Q: The target is the ribonuclease P protein component from Haemophilus influenzae: MVKLNFSRELRLLTPIQFKNVFEQPFRASTPEITILARKNNLEHPRLGLTVAKKHLKRAHERNRIKRLVRESFRLSQHRLPAYDFVFVAKNGIGKLDNSAFAQILEKLWQRHIRLAQKS

The starting antibody Fv, numbered sequentially along each chain, is: VH: EVQLVESGGVLVKPGGSLKLSCAASGFTFSFFYMSWVRQTPEKRLEWVATITRSGNKKYYTDDVKGRFTVSRDNARNNLFLQMSHLRSEDTGIYYCSRALSIHFIDFWGRGTTLTVSS VL: DIQMTQSPTSLSVSVGETVTITCRISENVDNIVAWYQQKEGKSPQLLVYAAKYLADGVPSRFSGSGSGTQYSLKINSLQSEDFGNYYCQHSYSYPFTFGGGTKVEIK

Folding the sequences together gives this model.
Amino acid sequence: MVKLNFSRELRLLTPIQFKNVFEQPFRASTPEITILARKNNLEHPRLGLTVAKKHLKRAHERNRIKRLVRESFRLSQHRLPAYDFVFVAKNGIGKLDNSAFAQILEKLWQRHIRLAQKS
Amino acid sequence: EVQLVESGGVLVKPGGSLKLSCAASGFTFSFFYMSWVRQTPEKRLEWVATITRSGNKKYYTDDVKGRFTVSRDNARNNLFLQMSHLRSEDTGIYYCSRALSIHFIDFWGRGTTLTVSS
Amino acid sequence: DIQMTQSPTSLSVSVGETVTITCRISENVDNIVAWYQQKEGKSPQLLVYAAKYLADGVPSRFSGSGSGTQYSLKINSLQSEDFGNYYCQHSYSYPFTFGGGTKVEIK
Repeated sequence: MVKLNFSRELRLLTPIQFKNVFEQPFRASTPEITILARKNNLEHPRLGLTVAKKHLKRAHERNRIKRLVRESFRLSQHRLPAYDFVFVAKNGIGKLDNSAFAQILEKLWQRHIRLAQKS
Repeated sequence: EVQLVESGGVLVKPGGSLKLSCAASGFTFSFFYMSWVRQTPEKRLEWVATITRSGNKKYYTDDVKGRFTVSRDNARNNLFLQMSHLRSEDTGIYYCSRALSIHFIDFWGRGTTLTVSS
Repeated sequence: DIQMTQSPTSLSVSVGETVTITCRISENVDNIVAWYQQKEGKSPQLLVYAAKYLADGVPSRFSGSGSGTQYSLKINSLQSEDFGNYYCQHSYSYPFTFGGGTKVEIK
């Protein structure tokens, strides 16, 4: 049965899970955002988020970014490969409005899909 | 380049058994979900079976449950469909297919034709 | 089982015309819909996945749209190579099912 919720099983929760992705990731980037990916041994994708205070000092802005990424992932989960994805916020991310942010996320998801199809 | 080459389709009498094979090349086979989809003589497409990347879960359309078994050999890049108790309704072209997620087939093989007739 | 009703069953059109094919589905499938093209004598090929995303290499004259229980495939300025059969599919829940197909013939 297919669901569009963002349950606990779809999350990267431990430092080891993040470290595994960082070691040898596929990468898709814009100046403001990097999404890293690495094949997992599961039957679904997972998402981890990093939004450092140095890039967004205010907590409500970090929470906005996290919400937007989680929503984009939740809606994309059934077309994404079974990879572990790590979202990495970079400088300039706070200047993006919601529409621009969504467009960038979509471009990065599509790039990862194409990379996986060619691997 | 991606290739999926099915084989094993022949003429079989009702009640018979047959094993279809699909040889995959040009991609990392174990990264992809694999499916069998058949096309009837009337050109209708019917999903038959899906197997997860590791092979730990298998899914079937209702009318083939108990008669068909999908399997994969990730070391040799092969997908299989073992069929038994074949019926005339099983006649068609059988396509091997791959997908990144369980949901969306992005490449179809050439097909192999099974005819079940007296 | 989720039923997929595809319309029209066939079309006869000239090069340059715009074609719309509709897939009505017996229940909400949350955009988990794909469109496939099958040219005569060939295997199906993915055109659109997740209702609206073009597969790699598919020309921009193709587009997918819809939500809930109704989805459409549109071909703007149809070309001679677009002749063939078109199928919608849901993969929302088991069993996965296809529409009955639409044959697009060049007039």

A: Every structure and shift in binding described here is computed, not measured.

Q: If we swap in VL A50P and Y92P, does the binder hold the target any differently?

A: Yes, its predicted hold weakens, so the parent sequence stays. VL Ala50 in CDR-L2 rests against target Arg79, and VL Tyr92 in CDR-L3 against target Val2. The prolines keep both contacts, so the cause may be the constraint proline puts on a loop's backbone.

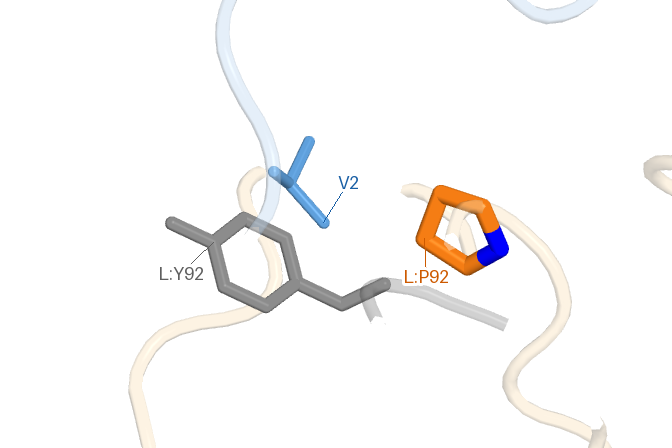
VL Y92P beside target Val2, with the old side chain gray, the new one orange and target residues blue. Throughout, dashed lines are the polar contacts of just the one model drawn; a bond that most other predictions lack is treated as absent in the text.

Q: Compared with the parent sequence, do VH T28R and D106R improve binding?

A: No, predicted binding declines sharply. VH Thr28 in CDR-H1 makes a backbone hydrogen bond with target Ser119, and VH Asp106 in CDR-H3 bonds to target Gln117. The variant has no reliable placement, but bulky positive side chains may be a poor match for this end of a basic protein.

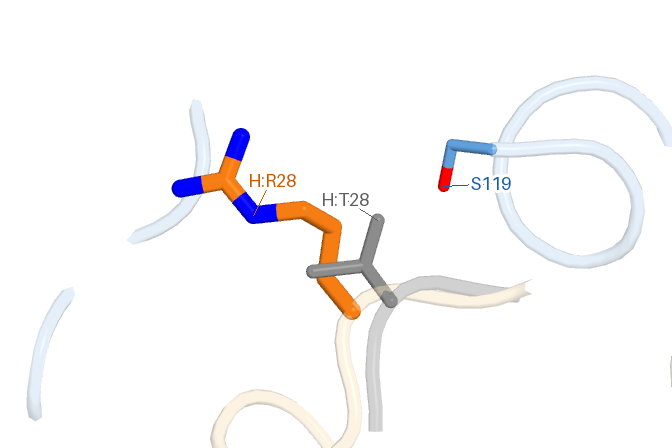
VH T28R near target Ser119, overlaid on the parent's pose.

Q: Do VH S54A and S101T favour or disfavour binding?

A: Neither, by prediction, and they are not kept. VH Ser54 in CDR-H2 has no stable contact, and alanine only grazes target Glu43. In CDR-H3, VH Thr101 preserves serine's hydrogen bond to the backbone of target His78 and adds contact with His78 and Arg79. Elsewhere, VH Arg53 loses a bond to target Asn40, and VL Asp30 leaves target Leu4.

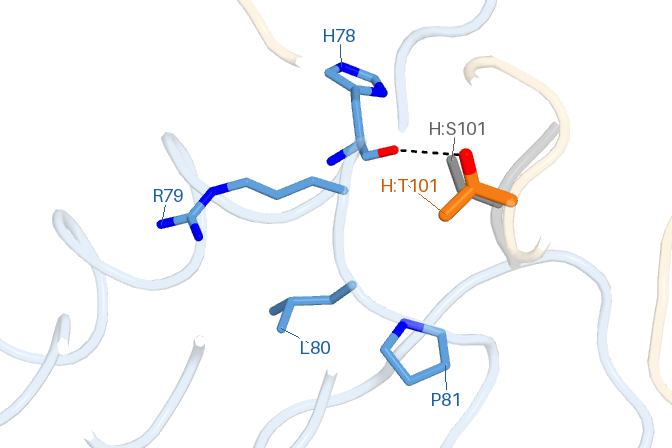
VH S101T with target His78, Arg79, Leu80 and Pro81.

Q: Does the binder bind better with VL D30K and Y94F?

A: Yes, it is predicted to, and this becomes the parent sequence. In CDR-L1, VL Asp30 lies against target Leu4, whereas lysine just brushes Val2. VL position 94 in CDR-L3 has no lasting contact either way. The benefit may be indirect, since VL Tyr53 gains a hydrogen bond to target Arg79 and VL Tyr92 reaches target Met1.

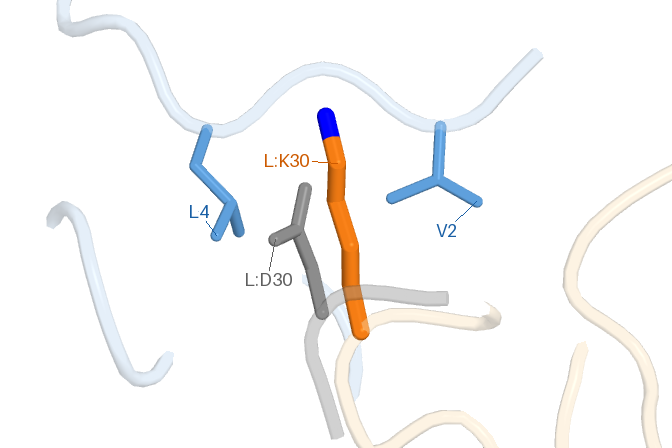
VL D30K with target Val2 and Leu4.

Q: Would I regret ordering VH S30D with S54A, binding-wise?

A: Not really; predicted binding is unchanged, and the parent sequence stands. VH Ser30 in CDR-H1 skims target Lys39, while aspartate forms a salt bridge and a backbone hydrogen bond with it. VH Ala54 loses serine's faint contact with target Glu43. The charge pair may be too exposed to water to add much.

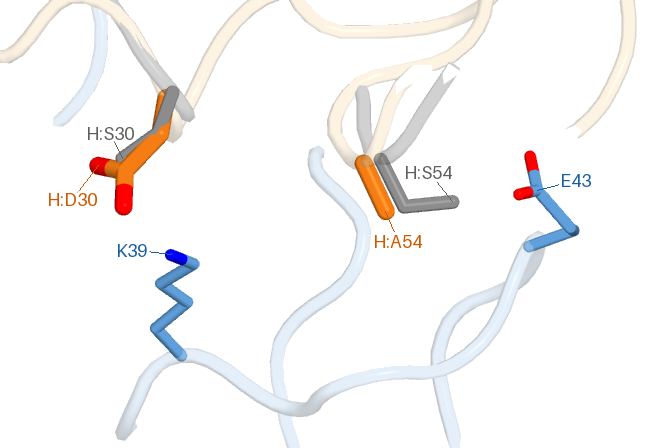
VH S30D and S54A with target Lys39 and Glu43.

Q: If we swap in VH S30D and Y33F, does the hold change?

A: Not in the prediction, so neither is adopted. This time VH Asp30 finds no stable partner. VH Tyr33 in CDR-H1 hydrogen bonds to the side chain and backbone of target Glu43; phenylalanine keeps only the ring contact. VH His103 also loses its bond to target His78. The tyrosine hydroxyl appears dispensable.

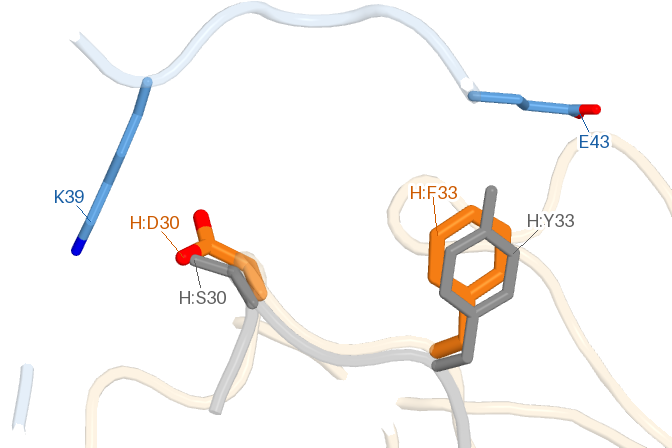
VH Y33F and S30D with target Lys39 and Glu43.

Q: Against the parent sequence, do VH Y33F and R53K improve binding?

A: Yes, modelled binding improves, and both are carried forward. VH Phe33 gives up the hydrogen bonds but touches target Ala82 as well as Glu43. In CDR-H2, VH Arg53 bonds to the target backbone at Asn40, Leu42 and Ala82, yet sits near the like charge of Lys39. Lysine avoids that approach, keeps the Asn40 and Ala82 bonds, and reaches the Asn40 side chain.

Target Glu43 also gains a salt bridge with VH Lys57 and a hydrogen bond with VH Tyr59, though VL Tyr53 loses its bond to target Arg79. Less repulsion and new partners for Glu43 plausibly explain the gain, without either change earning sole credit.

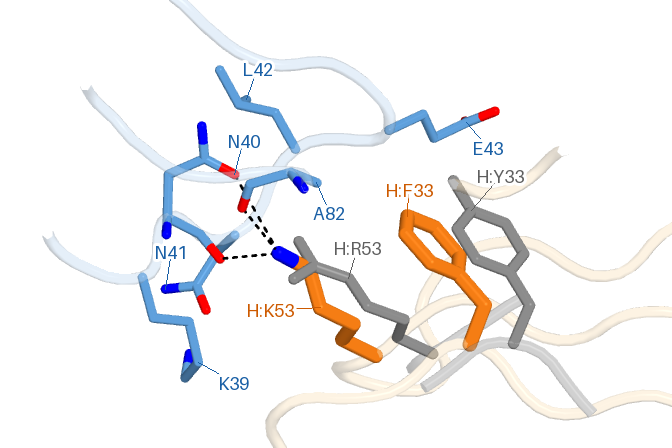
VH R53K and Y33F with target Lys39, Asn40, Leu42, Glu43 and Ala82.

Q: Do VH Y59H, R98Y, L100I and S101T favour or disfavour binding?

A: They strongly disfavour predicted binding, leaving no dependable pose. In the parent, VH Tyr59 bonds to target Glu43. In CDR-H3, VH Arg98 bonds to the backbone of target Gln117, and VH Leu100 nestles against target Pro81, Ala116 and Gln117. VH S101T was tolerated earlier, so suspicion falls on the others.

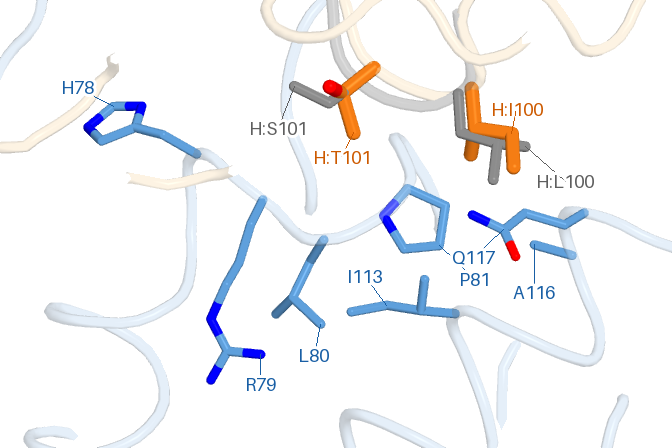
VH L100I and S101T overlaid on the parent's pose, near target His78, Pro81, Ala116 and Gln117.

Q: Does it bind better with VH F33Y, K57N, S101L and F104N?

A: No, much worse by prediction, and its position is uncertain. VH Tyr33 was compatible with earlier designs. The other changes remove the charge VH Lys57 offers target Glu43, the hydroxyl VH Ser101 offers the His78 backbone, and the ring VH Phe104 lays against His78 and Arg79. Any could matter.

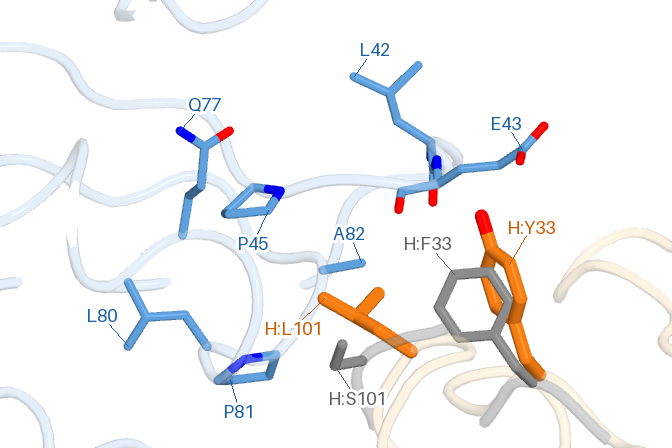
VH S101L and F33Y overlaid on the parent's pose, near target Glu43, Pro81 and Ala82.

Q: Would I regret ordering VH K53L, K57R and H103Y with VL K30D?

A: Probably; computed binding is far worse. VH Leu53 touches target Glu43 but cannot make lysine's bonds to Asn40 and Ala82. VH Arg57 fails to keep the Glu43 salt bridge despite its charge. VH Tyr103 in CDR-H3 contacts target Val2 and His78 without histidine's hydrogen bond, and VL Asp30 merely grazes target Leu4. The lost polar bonds are the likely cost.

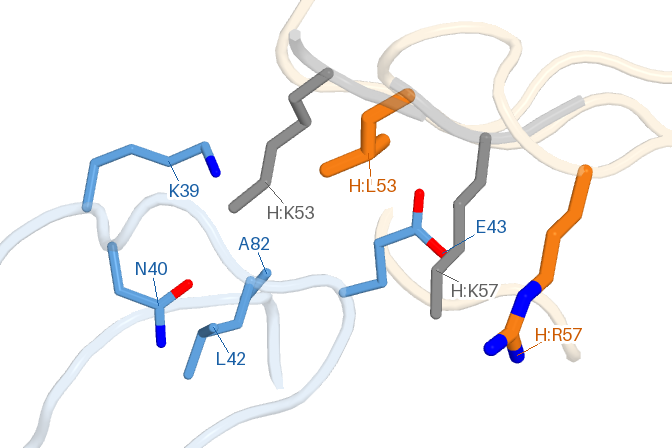
VH K53L and K57R with target Lys39, Asn40, Glu43 and Ala82.

Q: If we swap in just VH K53L and S101T, is the hold any different?

A: Yes, the predicted hold is much weaker. VH Thr101 keeps its bond to target His78, as when it was tolerated, which points to K53L. Leucine only brushes target Lys39 and Leu42, abandoning Asn40 and Ala82, and the salt bridge from VH Lys57 goes too. This stretch of target backbone seems to need a hydrogen bond donor.

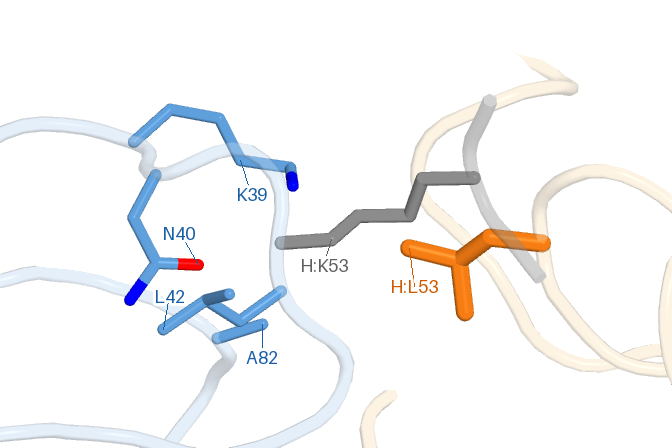
VH K53L with target Lys39, Asn40, Leu42 and Ala82.

Q: Relative to the parent sequence, do VH K58T and VL N31K improve binding?

A: No, predicted binding is on a par, so the parent stays. Neither VH position 58 in CDR-H2 nor VL position 31 in CDR-L1 engages the target steadily, before or after.

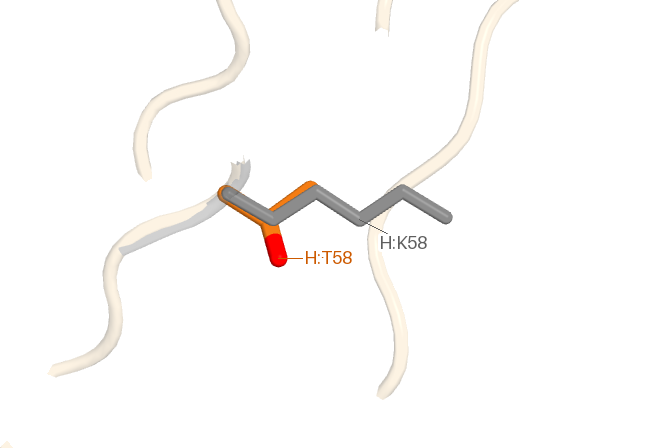
VH K58T, with no target residue near enough to draw.

Q: Do VH L100N and I102K favour or disfavour binding?

A: They are expected to disfavour it heavily, and no trustworthy pose emerges. VH Leu100 covers target Pro81 and Ala116 while its backbone bonds to Ala82; VH Ile102, also in CDR-H3, leans on target Glu43. Polar replacements probably sacrifice this close, greasy fit, even with an acid nearby for lysine.

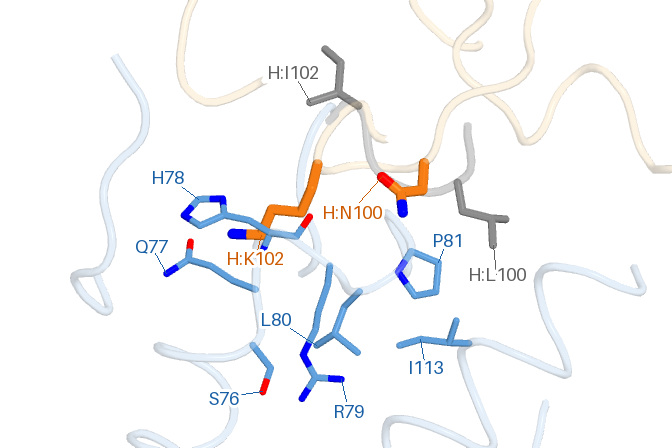
VH L100N and I102K overlaid on the parent's pose, near target His78, Pro81 and Ile113.

Q: Does it bind better with VH F33K and K57Y?

A: No, far worse in the model, with no settled placement. The variant removes the VH Phe33 ring from target Glu43 and Ala82, along with the VH Lys57 salt bridge. Apparently the ring and the charge cannot simply trade places around Glu43.

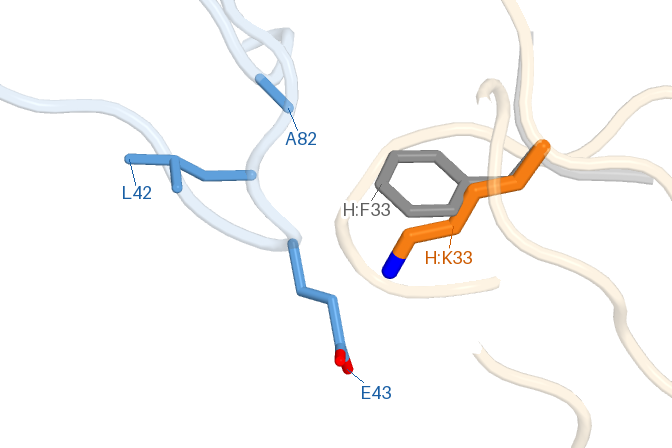
VH F33K overlaid on the parent's pose, near target Leu42, Glu43 and Ala82.

Q: Would I regret ordering VH R98L with L100F?

A: Probably; predicted binding falls steeply and the pose is unresolved. Leucine cannot reproduce the bond from VH Arg98 to the target's Gln117 backbone, and phenylalanine may crowd the space VH Leu100 fills beside target Pro81 and Ala116. Their effects cannot be separated.

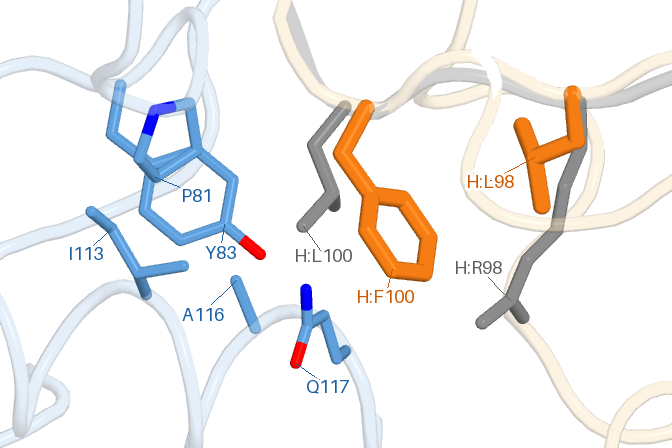
VH L100F and R98L overlaid on the parent's pose, near target Pro81, Tyr83, Ala116 and Gln117.

Q: If we swap in VH F31K and VL Y49G, does the hold change?

A: Yes, it is predicted to weaken greatly, with no clear docking position. VH Phe31 in CDR-H1 lies against target Phe26, Lys39 and Ser119, and framework residue VL Tyr49 against target Arg79. Aromatic rings suit these long basic side chains, whereas lysine may repel Lys39 and glycine leaves a gap.

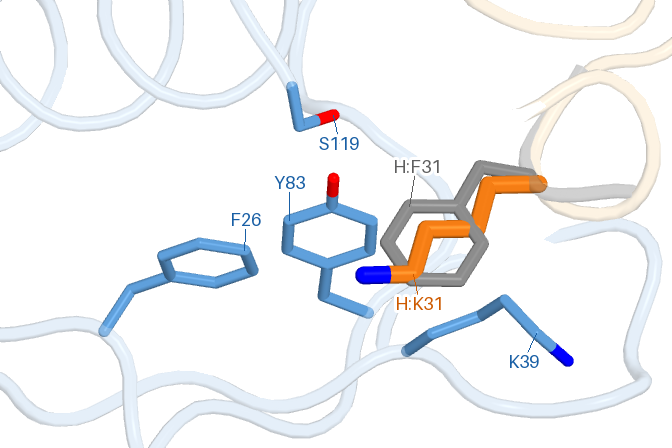
VH F31K overlaid on the parent's pose, near target Phe26, Lys39, Tyr83 and Ser119.

Q: Compared with the parent sequence, do VH S30D and K58T with VL S91A and Y92R improve binding?

A: Yes, predicted binding improves, and all are kept. VH Asp30 only skims target Lys39, as serine does, and VH position 58 stays out of contact. In CDR-L3, VL Ala91 and Arg92 give up their predecessors' contacts with the target's N-terminus, and VH Lys53 loses its bond to the side chain of target Asn40. These contacts do not explain the gain. The VH changes appeared in neutral variants, which hints at the VL pair without proving it.

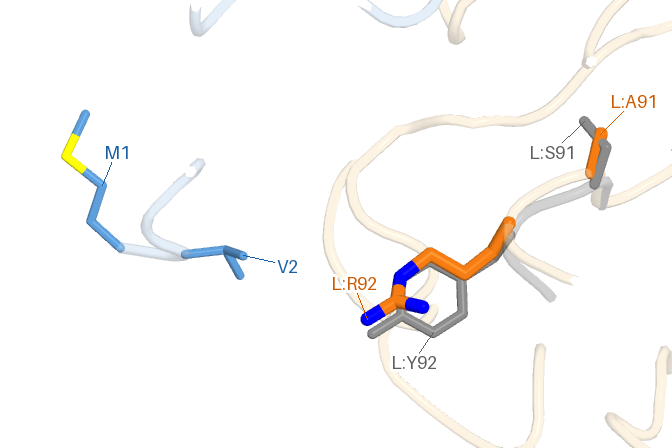
VL Y92R and S91A with target Met1 and Val2.

Q: Which design is best overall?

A: This last variant, with a confidently modelled interface and far better predicted binding than the start. It carries VH S30D, Y33F, R53K and K58T, and VL D30K, S91A, Y92R and Y94F: VH: EVQLVESGGVLVKPGGSLKLSCAASGFTFDFFFMSWVRQTPEKRLEWVATITKSGNKTYYTDDVKGRFTVSRDNARNNLFLQMSHLRSEDTGIYYCSRALSIHFIDFWGRGTTLTVSS VL: DIQMTQSPTSLSVSVGETVTITCRISENVKNIVAWYQQKEGKSPQLLVYAAKYLADGVPSRFSGSGSGTQYSLKINSLQSEDFGNYYCQHARSFPFTFGGGTKVEIK

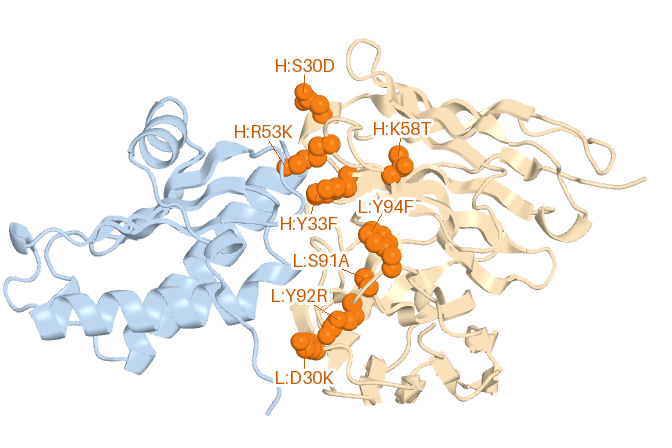
The final complex, with the target pale blue, the binder pale orange and side chains differing from the start as orange spheres.

Q: What does this target want from a binder?

A: The predictions favour a hydrogen bond donor at VH 53 for the backbone of target Asn40 and Ala82, with lysine in the best design. Around target Glu43, they favour a ring at VH 33, supported by VH Lys57 and Tyr59.

In CDR-H3, they favour keeping VH Arg98 for target Gln117, VH Leu100 for Pro81 and Ala116, and serine or threonine at VH 101 for the His78 backbone. Aromatics suit the basic residues: VH Phe31 at target Lys39, and VH Phe104, VL Tyr49 and VL Tyr53 at target Arg79. Contact with target Met1 and Val2 appears expendable, and VH 30, 54 and 58 tolerate the changes tried.

The predictions argue against leucine at VH 53, prolines together at VL 50 and 92, arginines together at VH 28 and 106, and stripping out the contacting rings or VH Leu100. Because the changes come in groups, these preferences remain inferences.